The starting design is an antibody Fv, a heavy and a light variable domain, set against a galectin-9-like protein from a laurasiatherian mammal. It lies mainly along a strand near the target's N-terminus, with the third heavy-chain loop at the center and loops from both chains on either side. All structures and binding effects described here come from computation, and none has been measured.

The target, which may be one domain of a larger protein: MAQASYTNPVVSITGIIQGGLQVGHKITITGTVRPSGGNRFAVNFQTGYNDNDIAFHFNPRFEEGGYVVCNTKQKGSWGPEERMIQFPFQRGSSFELCFHVKSSEFKVTVNGKPFMEYAHRVPFNPVDTICITGIVKLSSIKFQI

The starting design: VH: QVQLVQSGAEVKKPGSSVKVSCKASGGIVSSLVISWVRQAPGQGLEWMGWILSLYGKTNYAQKFQGRVIITADESSNTAYMELNSLKSEDTAVYYCAKAVVDRIGGIVFFPDYRFDIWGQGTMVTVSS VL: DIVLTQTPLSLPVSLGDQASISCRSSQSLLSLTGDNLLHWYLQKPGQSPKLLIYKASNRFSGVPDRFSGSGSGTDFTLKISRVEAEDLGVYFCSQVSNLLTVTFGAGTKLELK

Predicted starting complex, target first:
């Protein structure tokens, strides 16, 4: 599996979550997909500041008509991909992306509508970092319990 | 209104350790992001690491990994930087500095890492 | 591993001159919010560094309007319209990496003559 590199890197946005992720946490990201400068963006729920341990990698790809890849990385190794062919993002358009932490899964909504669920492959309570990168311009991040 | 006041100058031998203190006032040290920055005589600024102790988090520059330990003590409202296995090239003024952060609920964002408050500096001399 | 290159390393001036200091980054410093994450500090002789300009162009509280910052992406400039004696010292630019680490430029010494 080849991973495309994006060509116009932009400084990522990193947040540190007090006490780690917990059931009931809701993270809402509002932004705009840039019209150019690459084909992908990602939201990582991870442990630490590097990308070795990612509980939930949420990766929209503006390739082949658009699809979203979701995965988990443990000690530098990716697990099997989950792909969503329904693609709710559009270049140049704004979006609202919300992650709800539930006991069995992450529930993801896009623009107020249910999009997908990602079953926990690893414990989520060690997740202390959210990292956003790629072809987006962020407007806001909101955190609710 | 935050102020940072550092401990006094120290003279150390190679191979020993130094622990510099940074006492906060006008704010609670555990809620601040405190960085340590050093400056060798006649040289530029070199970032060493930061602590956000309320969240149990530290980050260190790769150059200092394994030699630096940054801590905070809430009861004394003081941050500390300990540098081990000292060498003559560790002779420098050591500063603590407060980073500006954004808080969104229980998430702390480091939007730009500007240092708005600095301690007065602590001279550490390593000589045989 | 972002490198900041400041030029010149020494800038002799007369009082009242304009001064211009450059900071060039090996990678873009544009953040996902649209801000350029490049800051300027002044260290006067015998003092701690003090924040001067943040996010490329914003003057910190108490900084005179003769100081201005500009630039985007990889190329940034600090200008002083009329140098005063209190402006003498060493100017540093800084940036943050994606791993939440900080680097500084080597510094530019603003000095008389």
């Amino acid at each position: 599996m080849a991973q495309a590199s994006y060509t116009n890197p932009v400084v990522s946005i990193t947040g540190i979550i007090q006490g780690g992720l917990q059931v009931g946490h809701k993270i809402t990201i509002t932004g705009t997909v840039r019209p150019s400068g690459g084909n992908r963006f990602a939201v990582n729920f991870q442990t630490g500041y590097n990308d070795n341990d990612i509980a939930f990698h949420f990766n929209p790809r503006f390739e082949e008509g658009g699809y979203v890849v979701c995965n988990t990385k443990q000690k530098g190794s990716w697990g099997p991909e989950e792909r969503m062919i329904q693609f709710p993002f559009q270049r140049g358009s704004s979006f609202e992306l919300c992650f709800h932490v539930k006991s069995s899964e992450f529930k993801v909504t896009v623009n107020g509508k249910p999009f997908m669920e990602y079953a926990h492959r690893v414990p989520f309570n060690p997740v202390d970092t959210i990292c956003i990168t790629g072809i987006v311009k962020l407007s806001s991040i909101k955190f609710q319990i | 209104q935050v102020q940072l006041v550092q401990s006094g100058a120290e003279v150390k031998k190679p191979g020993s350790s130094v622990k510099v203190s940074c006492k906060a006032s006008g704010g609670i040290v555990s809620s601040l992001v405190i960085s340590w920055v050093r400056q060798a005589p006649g040289q530029g600024l070199e970032w060493m690491g930061w602590i956000l102790s309320l969240y149990g988090k530290t980050n260190y520059a790769q150059k200092f990994q394994g030699r630096v330990i940054i801590t905070a003590d809430e009861s004394s409202n003081t941050a500390y930087m300990e540098l081990n296995s000292l060498k003559s090239e560790d002779t420098a003024v050591y500063y603590c500095a407060k980073a500006v952060v954004d808080r969104i609920g229980g998430i702390v964002f480091f939007p730009d890492y500007r240092f708005d408050i600095w301690g007065q500096g602590t001279m550490v001399t390593v000589s045989s | 591993d972002i490198v900041l290159t400041q030029t010149p390393l020494s800038l002799p001036v007369s009082l009242g001159d304009q001064a211009s200091i450059s900071c060039r980054s090996s990678q873009s410093l544009l953040s996902l919010t649209g801000d350029n994450l490049l800051h300027w500090y002044l260290q006067k002789p015998g003092q701690s560094p003090k924040l001067l300009i943040y996010k490329a162009s914003n003057r910190f509280s108490g900084v005179p309007d003769r100081f201005s910052g500009s630039g985007s992406g990889t190329d940034f400039t600090l200008k002083i319209s009329r140098v005063e004696a209190e402006d003498l010292g060493v100017y540093f630019c800084s940036q943050v990496s994606n791993l939440l680490t900080v680097t500084f430029g080597a510094g530019t010494k603003l000095e008389l003559k």

Numbering runs sequentially along each chain instead of following an antibody scheme. Binder residues are marked heavy or light, and all others belong to the target.

In CDR-H3, heavy G106 and heavy V108 form backbone hydrogen bonds with Q18 and I16, much as neighboring strands do in a sheet. Heavy I104, I107 and F109 cover a largely nonpolar surface that includes I13, I17, I130, I141 and F143. From CDR-H2, heavy W50 rests against I16 and Y49, and heavy K57 makes a salt bridge with D128. Light L32 in CDR-L1 sits among I13, I132 and L138, while light L100 in CDR-L3 meets T14 and Y49. Each variant is compared with the parent, the best design up to that point, beginning with this one.

The first variant combines heavy G106L with light L99D and is computed to be favorable. The glycine offers only its backbone hydrogen bond to Q18. Leucine keeps that bond and adds a side chain against Q18 and F143. On the light chain, a leucine that touched N50 becomes an aspartate that just grazes Y49. Covering the F143 ring is a plausible source of the gain, but the replacements arrive together and neither can take the credit alone. Both are carried into the new parent.

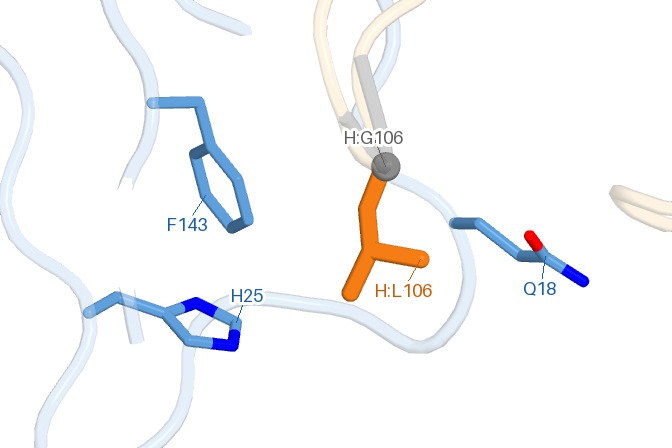
Heavy G106L is shown near Q18, H25 and F143, with the old side chain in gray, the new one in orange and target residues in blue. Dashes in these pictures mark polar contacts in a single prediction; some don't hold up in repeat predictions, and the text doesn't count them.

Light L32S is computed to be unfavorable. The leucine lies against V10, I13, I132, T133 and L138, and its backbone bonds to that of L138. Serine gives up these contacts and makes hydrogen bonds with V11, R34 and I132 instead. The likely lesson is that new polar contacts do not repay the removal of a hydrophobic side chain from a hydrophobic site. The leucine stays.

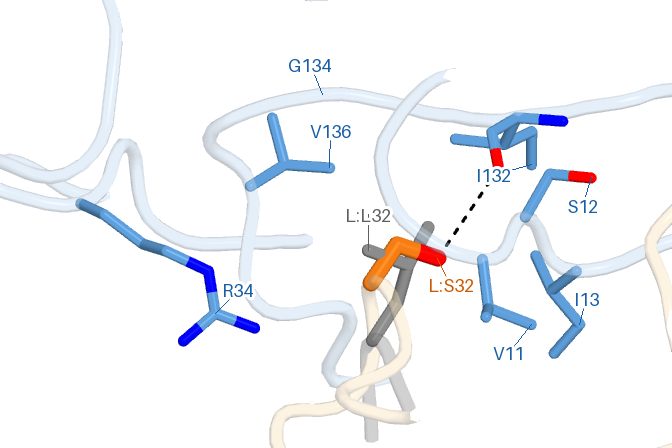
Light L32S is shown with target residues V11, S12, I13, R34, I132, G134 and V136.

Next come heavy Y55I and light L100V, a pair computed to be unfavorable. The CDR-H2 tyrosine spans I16, I17 and Q18, whereas isoleucine reaches only Q18. Likewise, the light-chain leucine touches T14, I16 and Y49, and valine retains only T14. The backbone hydrogen bond from heavy T58 to Y49 also disappears. Both side chains shrink and cover less of the target, so either or both could be responsible. Neither is kept.

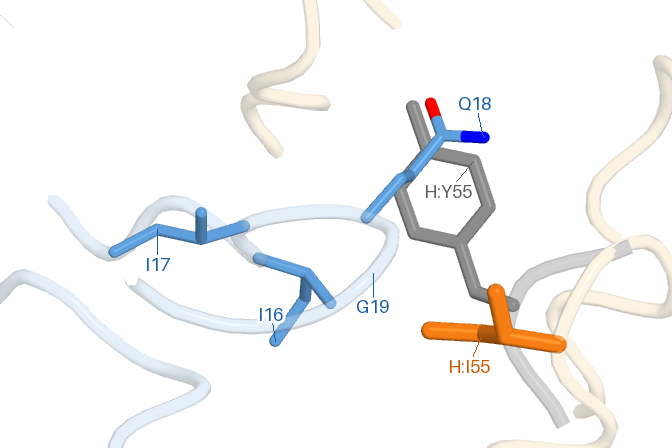
Heavy Y55I is shown beside target residues I16, I17, Q18 and G19.

On its own, light L100I is computed to be neutral. Isoleucine holds on to T14 and Y49 but loses I16, while CDR-L1 picks up contacts with P9 and V11. The position appears to accept a differently branched side chain of the same size and nonpolar character. With nothing gained overall, the parent is unchanged.

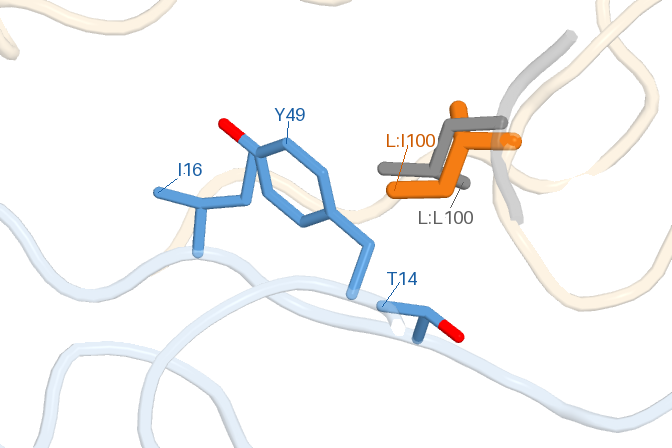
Light L100I is shown among target residues T14, I16 and Y49.

Heavy Y55F, which removes just a hydroxyl group, is also computed to be neutral. Phenylalanine lies across I16, I17 and Q18 as tyrosine does. This suggests that the ring supplies whatever the position contributes and that the hydroxyl matters little. The parent retains its tyrosine.

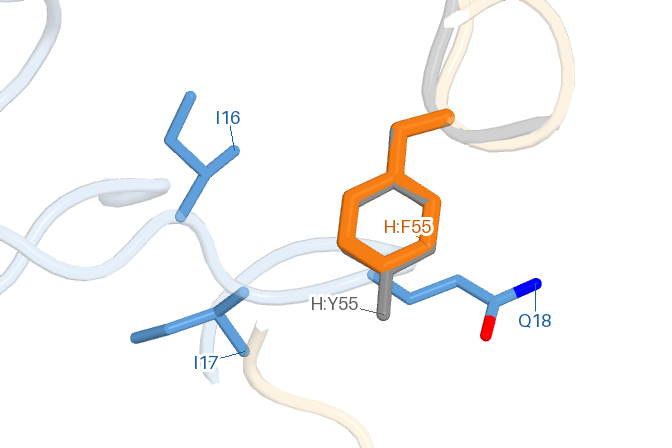
Heavy Y55F is shown against target residues I16, I17 and Q18.

The replacement heavy D112G is computed to be favorable. Neither the aspartate nor the glycine at this CDR-H3 position has a lasting contact with the target, and the differences appear elsewhere. Heavy R103 gains a hydrogen bond to Q18, heavy L52 meets I16, and heavy Y55 shifts from I16 and I17 toward G19. Heavy L106 loses its side-chain contact with Q18. Glycine removes a charge and allows more backbone conformations, which may let the loop settle differently, although the contacts do not establish a cause. This variant becomes the parent.

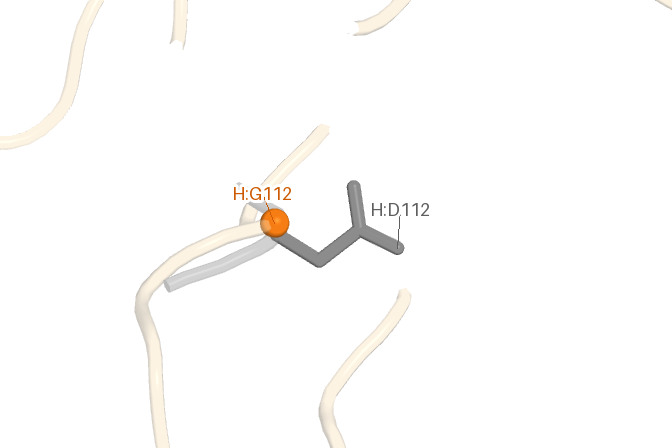
Heavy D112G is shown with no target residue near enough to be drawn.

For light S28G, the effect is computed to be neutral. The serine only brushes P9, V10 and V11 at the edge of the interface, and glycine just brushes V11. So marginal a side chain probably has little to lose. The replacement is not adopted.

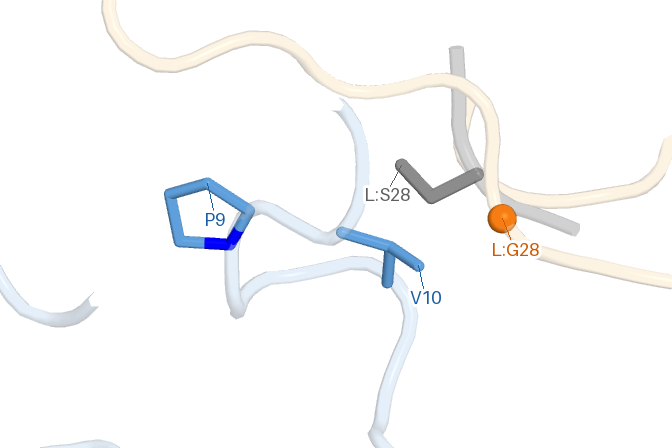
Light S28G is shown near target residues P9 and V10.

Heavy I107T is computed to be unfavorable. In the parent, this CDR-H3 isoleucine reaches past G15 to I27 and F143. Threonine touches G15 and I16 but reaches neither of those hydrophobic partners, and the bond between heavy R103 and Q18 is lost. Although threonine shares isoleucine's branching, it is shorter and carries a hydroxyl, both likely drawbacks in such nonpolar surroundings. Isoleucine remains.

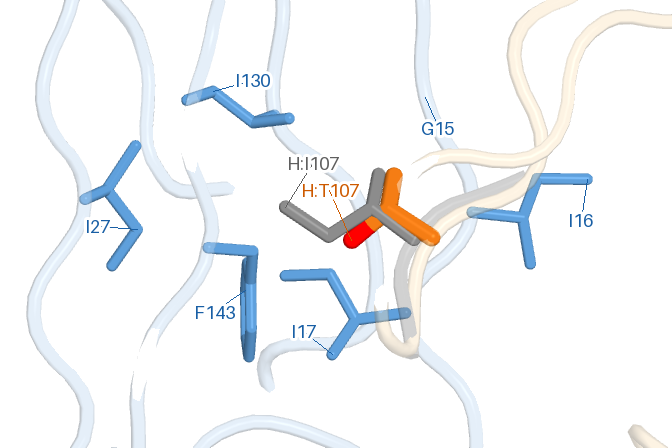
Heavy I107T is shown with target residues G15, I16, I17, I27, I130 and F143.

Exchanging one isomer for another in heavy I104L is computed to be unfavorable. Both side chains touch I141 and K142, and leucine adds F143. Further contacts appear around Q18 and T14, while heavy R103 loses its hydrogen bond to Q18. The contacts do not clearly explain the result, though isoleucine's branching next to the backbone may suit the loop's shape better. A longer list of contacts need not mean stronger predicted binding, and the parent stands.

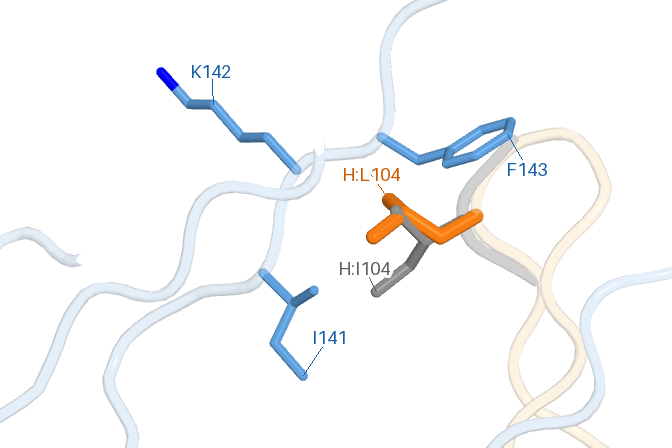
Heavy I104L is shown alongside target residues I141, K142 and F143.

With heavy F110L, the change is computed to be unfavorable. The phenylalanine in CDR-H3 presses against I16, while leucine makes only glancing contact with T14 and I16. Both are hydrophobic, so the difference probably lies in the reach and broad face of the ring. Phenylalanine is retained.

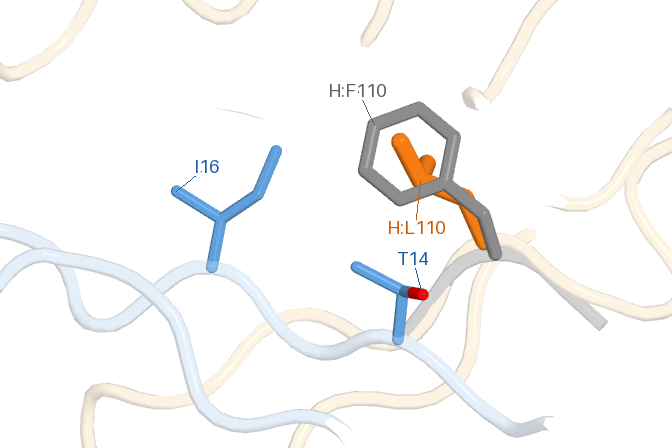
Heavy F110L is shown next to target residues T14 and I16.

Heavy L54A, in CDR-H2, is computed to be neutral. Leucine scarcely reaches Q18, and the same is true of alanine. A large hydrophobic side chain seems to add little when it has almost no target surface to cover. The parent carries on as before.

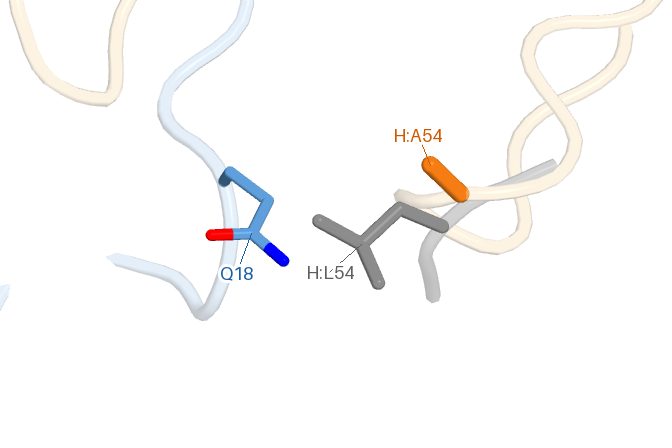
Heavy L54A is shown near target residue Q18.

Returning to CDR-L1, light L32I is computed to be neutral. Isoleucine preserves the contacts with V10, I13, I132 and L138, along with the backbone hydrogen bonds to V11 and L138. It trades S12 and T133 for V136. Taken with the serine variant, this suggests that the site needs nonpolar bulk but tolerates some variation in shape. Leucine stays in the parent.

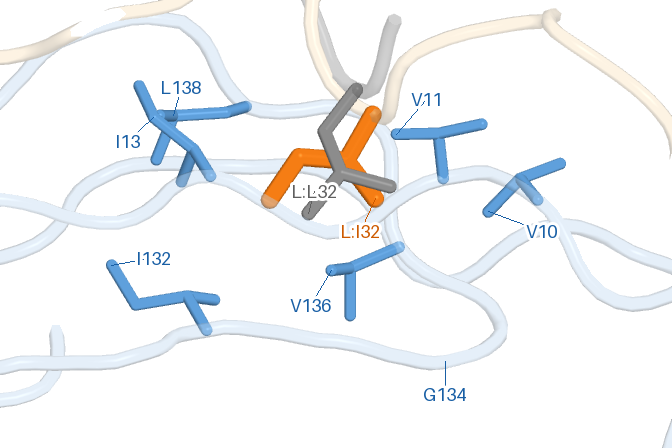
Light L32I is shown with target residues V10, V11, I13, I132, G134, V136 and L138.

Together, heavy L106Q and heavy V108W are computed to be unfavorable. The backbone hydrogen bonds to Q18 and I16 survive. Glutamine still touches F143 and extends to I145, and tryptophan forms a hydrogen bond with Q18 where valine simply rested against it. Nearby, however, heavy I104 loses K142, heavy F109 loses its contact with T14, and heavy L52 leaves I16. A polar amide on a nonpolar patch may be costly, or the bulky indole may displace its neighbors. The variant cannot separate these possibilities, and both replacements are dropped.

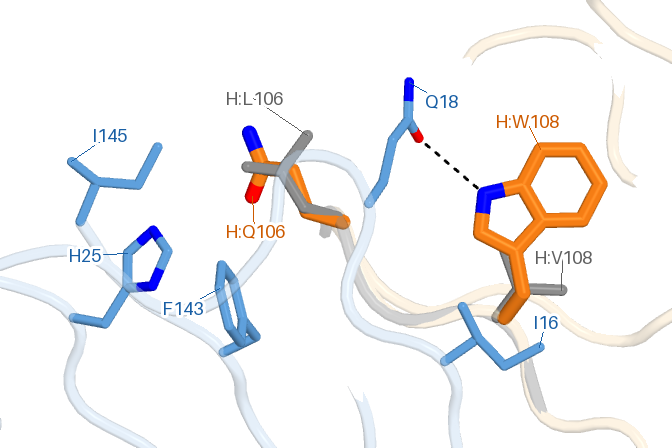
Heavy L106Q and V108W are shown with target residues I16, Q18, H25, F143 and I145.

Heavy P111D is computed to be favorable. The proline lies against I13, whereas aspartate hardly touches it, and no new contact accounts for the gain. Proline restricts the backbone, so removing it may ease the conformation of CDR-H3. That is only an inference, and it is no evidence that the target wants a negative charge here. The aspartate is carried forward into the parent.

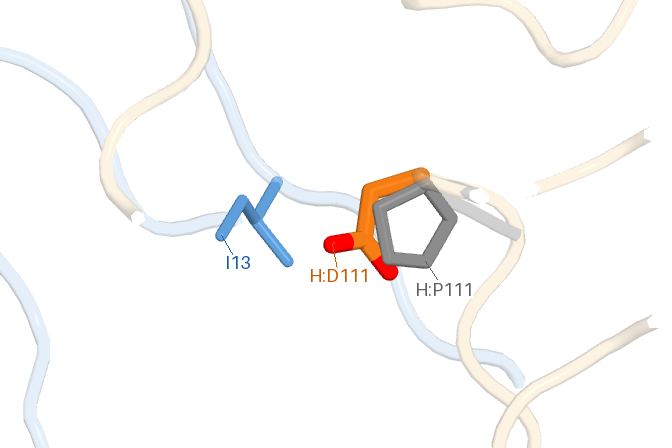
Heavy P111D is shown beside target residue I13.

The combination of light L32F and light L100N is computed to be strongly unfavorable. Phenylalanine keeps the contacts of light L32 and adds V136 and a backbone hydrogen bond to R34. Asparagine, in contrast, only skims T14 and I16 and loses Y49, all of which light L100 covers. The contacts point toward the polar replacement at light position 100, but the ring could also crowd its site, and neither replacement is tested alone. The parent keeps both leucines.

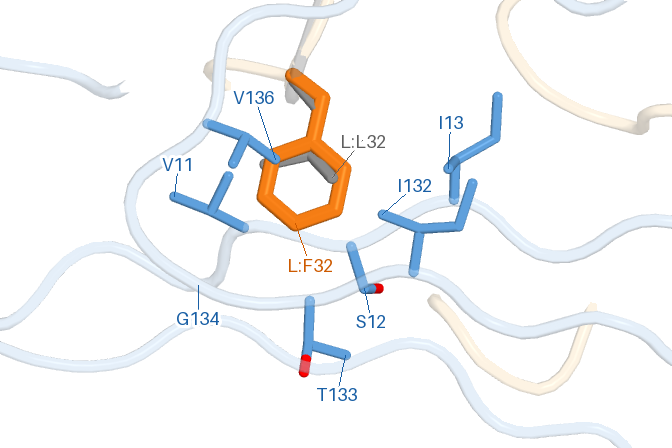
Light L32F is shown among target residues V11, S12, I13, I132, T133, G134 and V136.

Heavy Y55L is computed to be unfavorable. The tyrosine in this parent covers Q18 and G19, while leucine sits against I16 and Q18. Heavy L52 loses its contacts with I16 and Q18, and heavy R103 loses its hydrogen bond, despite some new contacts elsewhere. Since phenylalanine is tolerated here and isoleucine belongs to an unfavorable pair, a flat aromatic ring appears to suit this spot better than a branched aliphatic chain. Tyrosine is kept.

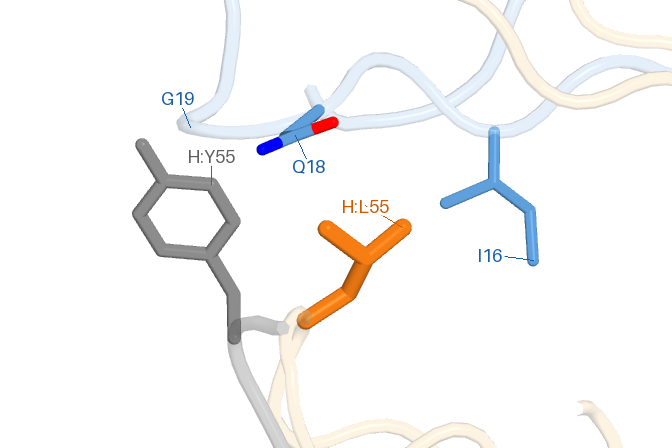
Heavy Y55L is shown with target residues I16, Q18 and G19.

The best design overall carries heavy G106L, P111D and D112G together with light L99D. It is computed to be much more favorable than the starting design, and its interface is predicted with confidence.

The final design: VH: QVQLVQSGAEVKKPGSSVKVSCKASGGIVSSLVISWVRQAPGQGLEWMGWILSLYGKTNYAQKFQGRVIITADESSNTAYMELNSLKSEDTAVYYCAKAVVDRIGLIVFFDGYRFDIWGQGTMVTVSS VL: DIVLTQTPLSLPVSLGDQASISCRSSQSLLSLTGDNLLHWYLQKPGQSPKLLIYKASNRFSGVPDRFSGSGSGTDFTLKISRVEAEDLGVYFCSQVSNDLTVTFGAGTKLELK

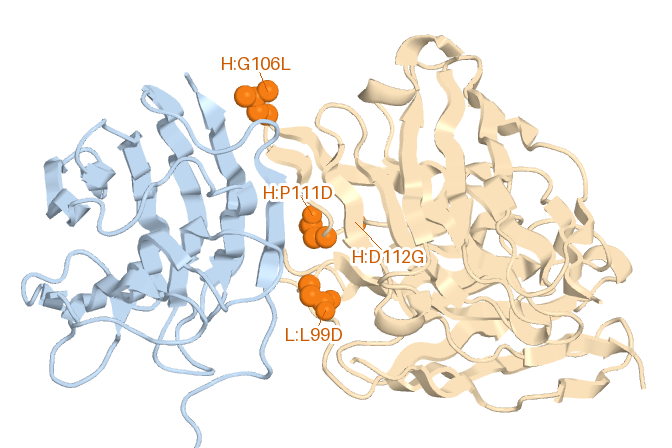
The whole final complex is shown with the target in pale blue, the binder in pale orange and the side chains that differ from the start as orange spheres.

For this target, the predictions favor a CDR-H3 that pairs its backbone with T14, I16 and Q18 and lays hydrophobic side chains over the adjoining surface. That means isoleucine at heavy 104 by I141, isoleucine at heavy 107 against I27 and F143, and phenylalanine at heavy 110 against I16. Leucine at heavy 106 fits the pattern, although it is never varied alone. Heavy W50, heavy F109 and the salt bridge from heavy K57 to D128 persist in the final model, but their importance is untested.

On the flanks, the predictions favor an aromatic ring at heavy 55 near Q18, and leucine or isoleucine both at light 32, among I13, I132 and L138, and at light 100, by T14 and Y49. Heavy 54 and light 28 tolerate smaller residues. Aspartate at heavy 111 and glycine at heavy 112 are preferred, perhaps for their effect on loop shape. The predictions argue against putting small polar residues in the hydrophobic sites, replacing the rings at heavy 55 and 110 with leucine, and assuming that an extra contact or hydrogen bond is a gain in itself.